# Fitting a nanobody to a helix and loop on an MGMT family protein

An aspartate sits on a helix of our target, an MGMT family protein from a Kofleriaceae bacterium, offering a negative charge just ahead of a largely hydrophobic loop. The binder facing it is a 123-residue nanobody. All structures and outcomes here come from computer prediction, and none has been tested in the lab.

Target sequence: MAKTAIAKRDQAPPPRVEVITVAEPGAPVGRRLIASPLAVERIIRAVPEGRVVTTSALCAALARDHRADYTCPSTTATFLDIVAEAAEEDRAAGRGPVAPYWRVVRDDGALLDTLPGGVTAQARALDREGVVVLRLGATPRVTEVDHFAWSPPPAARRPARQHRR

Starting nanobody: QVQLVESGGGLVQAGGSLRLSCAASGRTFSIYNMAWFRQAPGKEREFVAAVLRSGNTAYADSVKGRFTISRDNAKNTVFLQMNSLKPEDTAVYYCAADKEEFILTGDSDSVYWGQGTQVTVSS

Computed backbone of the complex, before any changes:
């Protein structure tokens, strides 16, 4: 039997930081976070109604909260897809409030066609929260994205150990 | 299901001001997201400003700080106050209402359009 999205989210390995010593395209020298669906979900649940978080702000908050320099955007998008599917499983089972994954947008405000129900479902959810979404081309986009954007605050309560083995 | 009539366009010198009005008739105005779009000759129709049924507003970057959109649900009217006008603002301005969608579109059959009002800004 195939795993549920809830199982994929809950059973994923915990976040870890790896040190990149030789730069490659998309992987600069530094501390790279390998996040998790639960780490992504935690930040998403903090996004207020009527606000959005951009992909870059999400990656930056993940990296900061785990004392890394960056995390891979494409891997973060994969974790977001798991979180979104798990939220729909929770909704179907009558569990709530579900993780508000529709509040994640691209840096230019473009909606994410990989989320459950596609860009139409995401736009409807954002409209219910008073976020202005326009479709003037192929991809719907949050207009004035800086106005609606929310910056995740630092996770100040648990300082990371500086370096461990 | 809703008819939109724009007014208030005209000729104005750069730096001047105009106030556009859009009167709606037909169905209950308060359930629509309302917007202004504009189209200059030879260009695609572009978004100017929106006011949602929630009261929230949004503006195109090119007009932010100079234009103000507002709505009066009791009078079924949307306004666009245009200040510090530039020659680049010259266009036909269209009022739009989005009857069933939360996404405002320039070309969708789900959007009611007015016939437009010409705004010309001379240098």
């Amino acid at each position: 039997m195939a795993k549920t999205a809830i199982a994929k989210r809950d059973q994923a390995p915990p976040p870890r930081v790896e040190v990149i010593t030789v730069a490659e395209p998309g992987a600069p020298v530094g501390r790279r976070l390998i996040a998790s669906p639960l780490a992504v979900e935690r930040i998403i649940r903090a996004v207020p109604e009527g606000r959005v978080v951009t992909t870059s702000a999400l990656c930056a908050a993940l990296a900061r909260d785990h004392r890394a320099d960056y995390t891979c955007p494409s891997t973060t998008a994969t974790f977001l897809d798991i979180v979104a599917e798990a939220a729909e499983e929770d909704r179907a089972a009558g569990r709530g409030p579900v993780a508000p994954y529709w509040r994640v947008v691209r840096d230019d405000g473009a909606l994410l066609d990989t989320l459950p129900g596609g860009v139409t479902a995401q736009a409807r959810a954002l409209d219910r929260e008073g976020v202005v979404v326009l479709r003037l081309g192929a991809t719907p986009r949050v207009t004035e994205v800086d106005h609606f954007a929310w910056s995740p605050p630092p996770a100040a309560r648990r300082p990371a150990r500086q370096h461990r083995r | 299901q809703v008819q939109l009539v724009e007014s208030g366009g005209g000729l104005v010198q750069a730096g001047g001001s105009l106030r556009l009005s859009c009167a709606a008739s037909g169905r209950t105005f308060s359930i629509y997201n309302m917007a202004w779009f504009r189209q200059a000759p030879g260009k695609e129709r572009e978004f100017v400003a929106a006011v949602l049924r929630s009261g929230n507003t949004a503006y195109a970057d090119s007009v932010k700080g100079r234009f103000t959109i507002s709505r009066d649900n009791a009078k079924n009217t949307v306004f666009l106050q245009m200040n510090s006008l530039k020659p680049e603002d010259t266009a036909v301005y269209y009022c739009a209402a989005d009857k069933e969608e939360f996404i405002l579109t320039g070309d969708s059959d789900s959007v009611y359009w007015g016939q437009g009002t010409q705004v010309t800004v001379s240098s």

Numbering runs sequentially along each chain, with no antibody scheme. The aspartate is D127, which shares its helix with A123 and R124. The loop runs from G130 to G137, and T143, E144 and F148 complete the site.

At the start, the nanobody's N33 and R53 meet target D127, L52 and N56 sit against G130, and A58, Y59 and K64 reach E144. Framework residue F47 rests on target L134 and L136, while CDR3 residues F102, I103 and L104 span the helix and loop. Each variant is built on, and compared with, the best design so far: the working design.

## 1. L52I

With L52I in CDR2, the nanobody is predicted to bind better. Isoleucine lies against target G130 and V132 just as leucine does, so the contacts offer no clear explanation. Branching closer to the backbone may simply fit this spot more snugly. The variant becomes the working design.

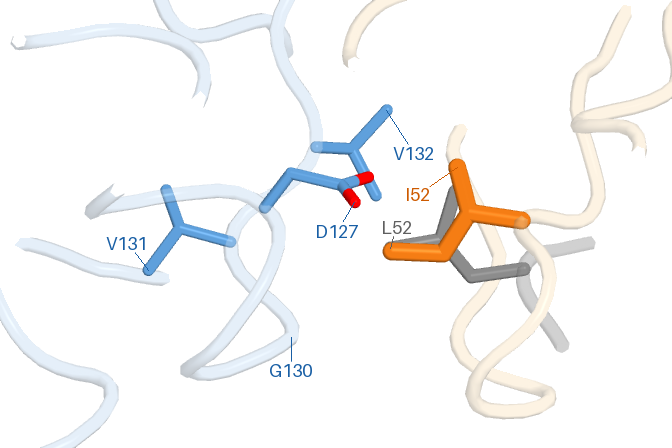
L52I near target D127, G130, V131 and V132, with the old side chain in gray, the new one in orange and target residues in blue. Only one of the repeated predictions is pictured each time, with dashes for its possible hydrogen bonds; the discussion ignores those that don't recur across predictions.

## 2. R53N and S54A

Together, these CDR2 mutations are predicted to bind worse. The binder's R53 forms a salt bridge with target D127, whereas the shorter, neutral asparagine finds no lasting partner. Position 54 only grazes target G130 as either serine or alanine. The lost charge pair is the likelier cause, though neither mutation is tried alone. Both are dropped.

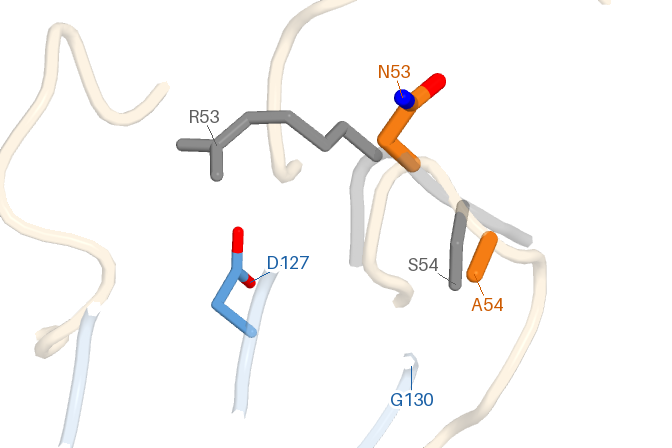
R53N and S54A with target D127 and G130.

## 3. I52Y

Predicted binding is far worse with I52Y. Isoleucine nestles against target G130 and V132, but the tyrosine variant yields no reliable pose, so its contacts are unknown. A large ring plausibly has no room so close to the loop. I52 stays.

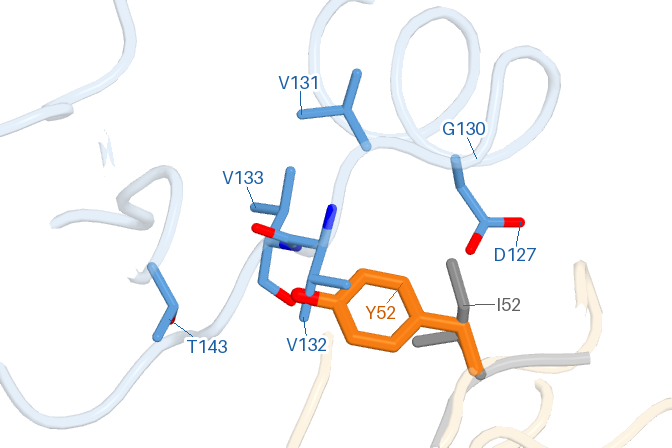
I52Y laid onto the earlier design's pose, near target D127, G130, V132 and neighboring residues.

## 4. S54T

S54T leaves predicted binding about the same. Threonine's extra methyl group turns a glancing touch on target G130 into real packing, but that contact apparently adds little. The working design keeps its serine.

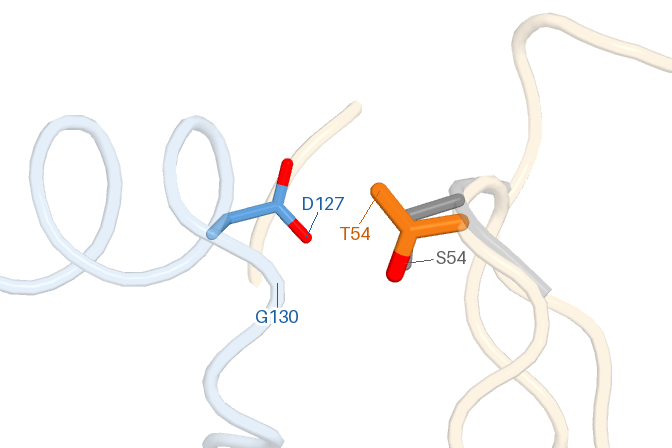
S54T beside target D127 and G130.

## 5. S108D

In CDR3, S108D makes no appreciable difference to predicted binding. Neither serine nor aspartate keeps up any contact with the target, so the added charge seems to have nothing to attract or repel. It is not carried forward.

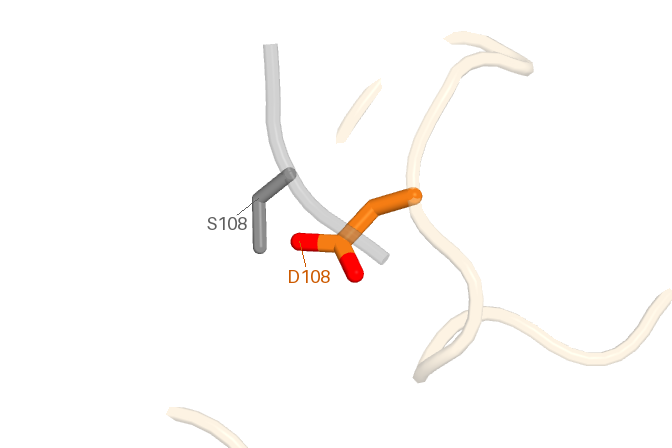
S108D, with no target residue close enough to draw.

## 6. L104G

The L104G variant is predicted to bind about as well as the working design. Leucine's backbone hydrogen-bonds to that of target R135, while glycine only brushes this residue. Meanwhile the binder's F102 begins to pack against R135, which may offset the loss. L104 is retained, although its side chain looks dispensable.

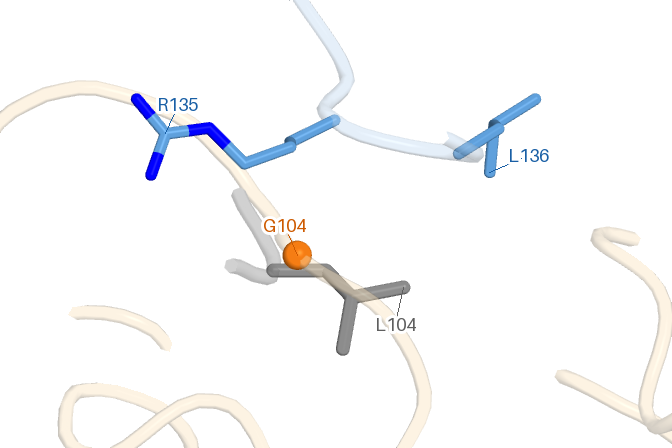
L104G next to target R135 and L136.

## 7. I52N and S110G

This pair is predicted to bind better. Asparagine at 52 keeps the packing on target V132 and adds a hydrogen bond to the backbone of G130. Glycine leaves its backbone unusually accessible, which suits a compact polar partner. Position 110, in CDR3, has no stable target contact before or after.

Elsewhere, the binder's Y59 gains packing on target E144, E101 on A123 and F102 on L134, while L104 loses its backbone bond to R135. The new bond at 52 is an appealing explanation, but G110 could also help by reshaping CDR3. Both mutations enter the working design.

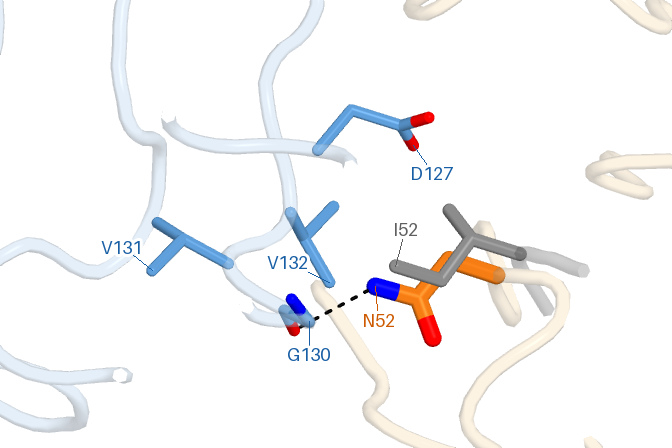
I52N among target D127, G130, V131 and V132.

## 8. D98S

D98S, near the base of CDR3, is predicted to bind worse. Neither side chain holds a contact with the target, so the interface does not explain the result. The aspartate might support the shape of the nanobody's own loop, and it stays.

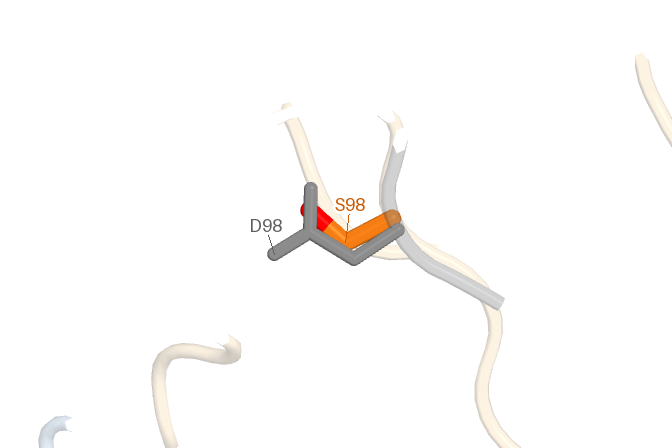
D98S, with no target residue near enough to appear.

## 9. N33I and S108D

Combining N33I in CDR1 with S108D gives a variant predicted to bind worse. The binder's N33 hydrogen-bonds to target D127, while isoleucine has no polar group to offer and scarcely reaches it. Position 108 again stays clear of the target. The binder's L104 trades packing on R135 for a backbone bond, and Y59 loses its packing on E144.

Since S108D alone is neutral in an earlier design, suspicion falls on N33I. Neither mutation is kept.

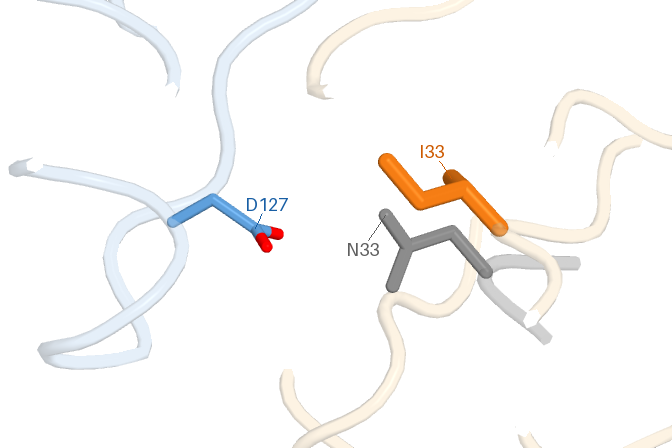
N33I facing target D127.

## 10. I103D

With I103D in CDR3, the nanobody is predicted to bind far worse. Isoleucine at 103 makes a backbone hydrogen bond with target R135, whereas aspartate packs against R135 and forms a salt bridge with it. The neighbors rearrange too: the binder's F102 and L104 now bond to the R135 backbone, E101 replaces F102 against V133, and L104 stops packing on R135.

A new salt bridge is evidently no guarantee. The charge may be costly beside this hydrophobic stretch, or the shifted CDR3 may fit poorly. I103 remains.

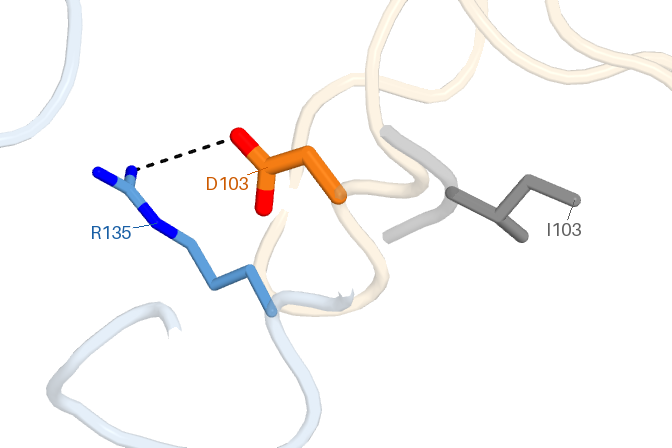
I103D and target R135, with the old binder laid onto the new pose.

## 11. N56R

Predicted binding becomes far worse with N56R in CDR2. Both residues pack against target F148, but only asparagine hydrogen-bonds to the G130 backbone. The binder's T105 gains packing on R135, while Y59, E101 and F102 lose theirs on E144, A123 and L134, respectively. Arginine is probably too long to make the short-range bond, and may unsettle the wider interface. The mutation is discarded.

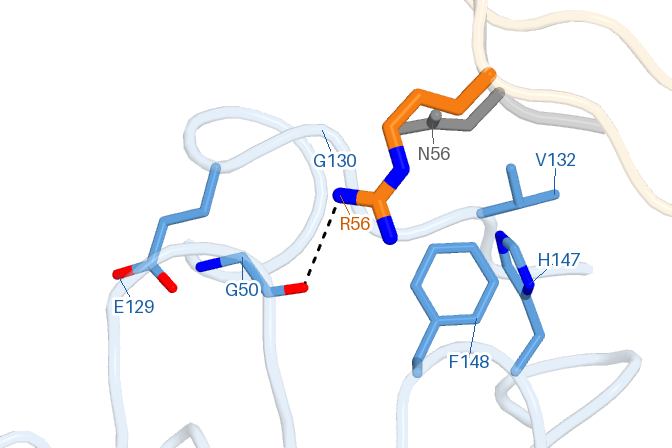
N56R near target E129, G130, V132, H147 and F148.

## 12. A58K

A58K, also in CDR2, is predicted to bind far worse. The small alanine tucks against target V132, T143 and E144. Lysine might seem a natural partner for E144, yet no dependable pose emerges for this variant. A long, charged chain likely cannot fit where a methyl group sits, so A58 is kept.

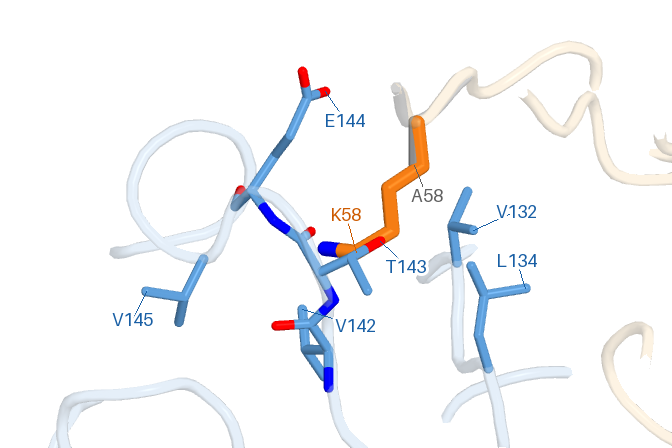
A58K laid onto the earlier design's pose, near target V132, L134, T143 and E144.

## 13. T105W

The CDR3 mutation T105W is predicted to bind better. Threonine only skims target R135 and L136, while tryptophan packs against both and extends to G137. Its broad ring suits a surface made of an arginine's long side chain, a leucine and bare backbone. That gain appears to outweigh the packing lost by the binder's A58 on V132, and by Y59 and K64 on E144. W105 joins the working design.

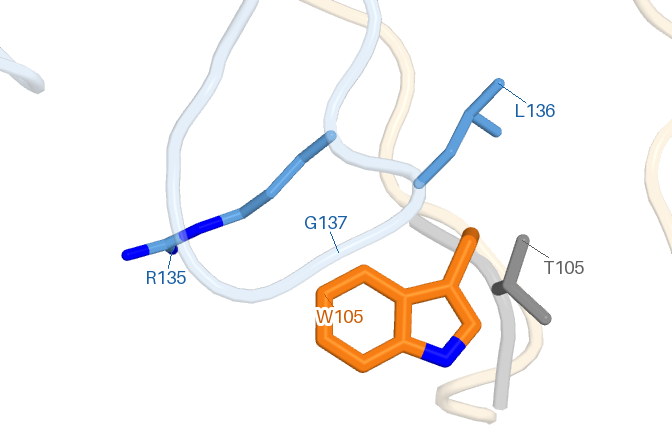
T105W alongside target R135, L136 and G137.

## 14. T57N and Y59V

These CDR2 mutations together are predicted to bind far worse. Position 57 remains in faint contact with target V132 and E144, and valine at 59 preserves tyrosine's backbone hydrogen bond to E144. The contacts therefore explain little. The original side chains may brace the nanobody itself, but the blame cannot be divided, and both mutations are dropped.

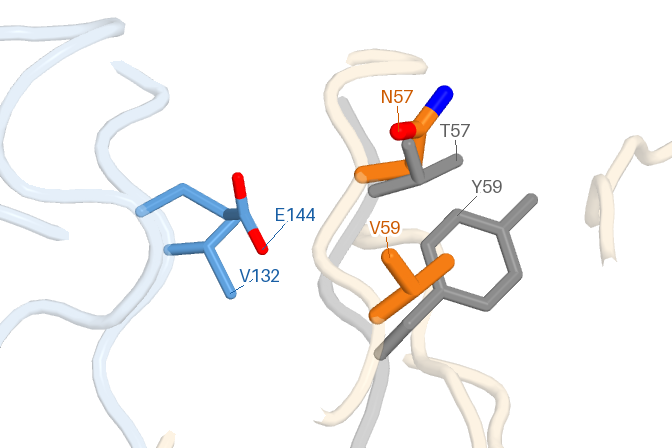
T57N and Y59V with target V132 and E144.

## 15. A50S

For A50S, at the start of CDR2, predicted binding is far worse. Alanine lightly touches target L134, and serine lightly touches both L134 and V132. So small a shift does not account for so large a drop, though a hydroxyl could be unwelcome beside these hydrophobic residues. A50 stays.

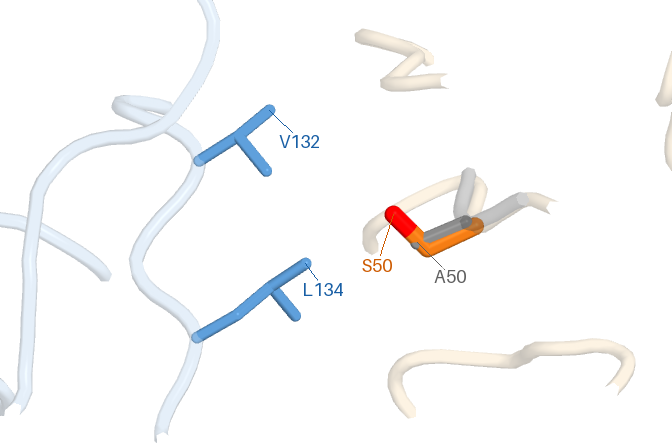
A50S near target V132 and L134.

## 16. L104F

L104F leaves predicted binding essentially unchanged. Leucine now only grazes target R135, and phenylalanine does the same to R135 and L136. With glycine also tolerated earlier, side-chain size seems to matter little here. The mutation is not adopted.

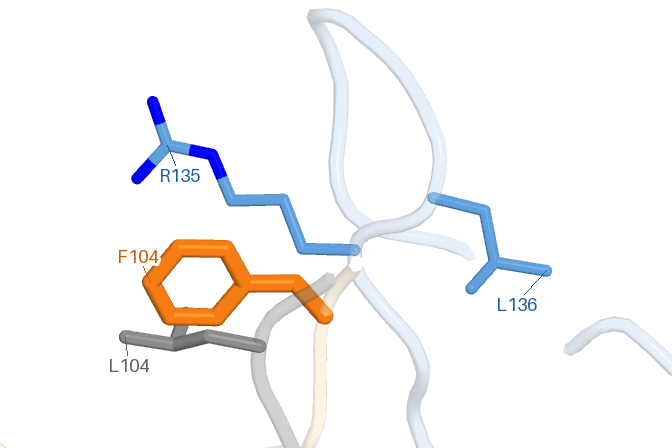
L104F beside target R135 and L136.

## What this target wants from a binder

The best design is variant 13, which differs from the start by L52N, T105W and S110G. It is predicted to bind far better than the starting nanobody, with a confidently modelled interface.

Final nanobody: QVQLVESGGGLVQAGGSLRLSCAASGRTFSIYNMAWFRQAPGKEREFVAAVNRSGNTAYADSVKGRFTISRDNAKNTVFLQMNSLKPEDTAVYYCAADKEEFILWGDSDGVYWGQGTQVTVSS

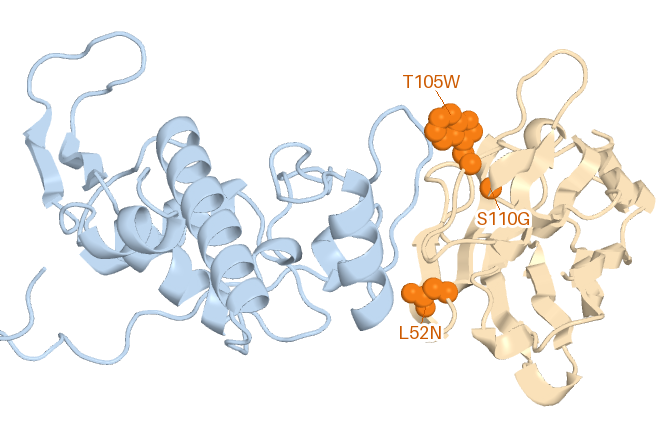
The whole final complex, with the target in pale blue, the binder in pale orange and side chains that differ from the start as orange spheres.

At the helix, the predictions favor polar partners for target D127: a hydrogen bond from the binder's N33 and a salt bridge from R53. In the final model, the binder's E100 also pairs with target R124, and F102 packs against A123 and R124.

Around target G130, they favor compact side chains that can hydrogen-bond to the backbone, as N52 and N56 do, though N52 arrives together with G110. Farther along the loop they favor aromatic surface, with W105 covering R135 to G137 and F47 resting on L134 and L136. Target E144 is held by the binder's small A58, the Y59 backbone and a salt bridge from K64.

The predictions argue against bulk at binder positions 52, 56 and 58, serine at 50, aspartate at 103, and replacing T57 and Y59 together. They also favor keeping D98, despite its lack of a steady target contact. Positions 54, 104 and 108 appear more forgiving, but none of the single mutations tried there improves predicted binding.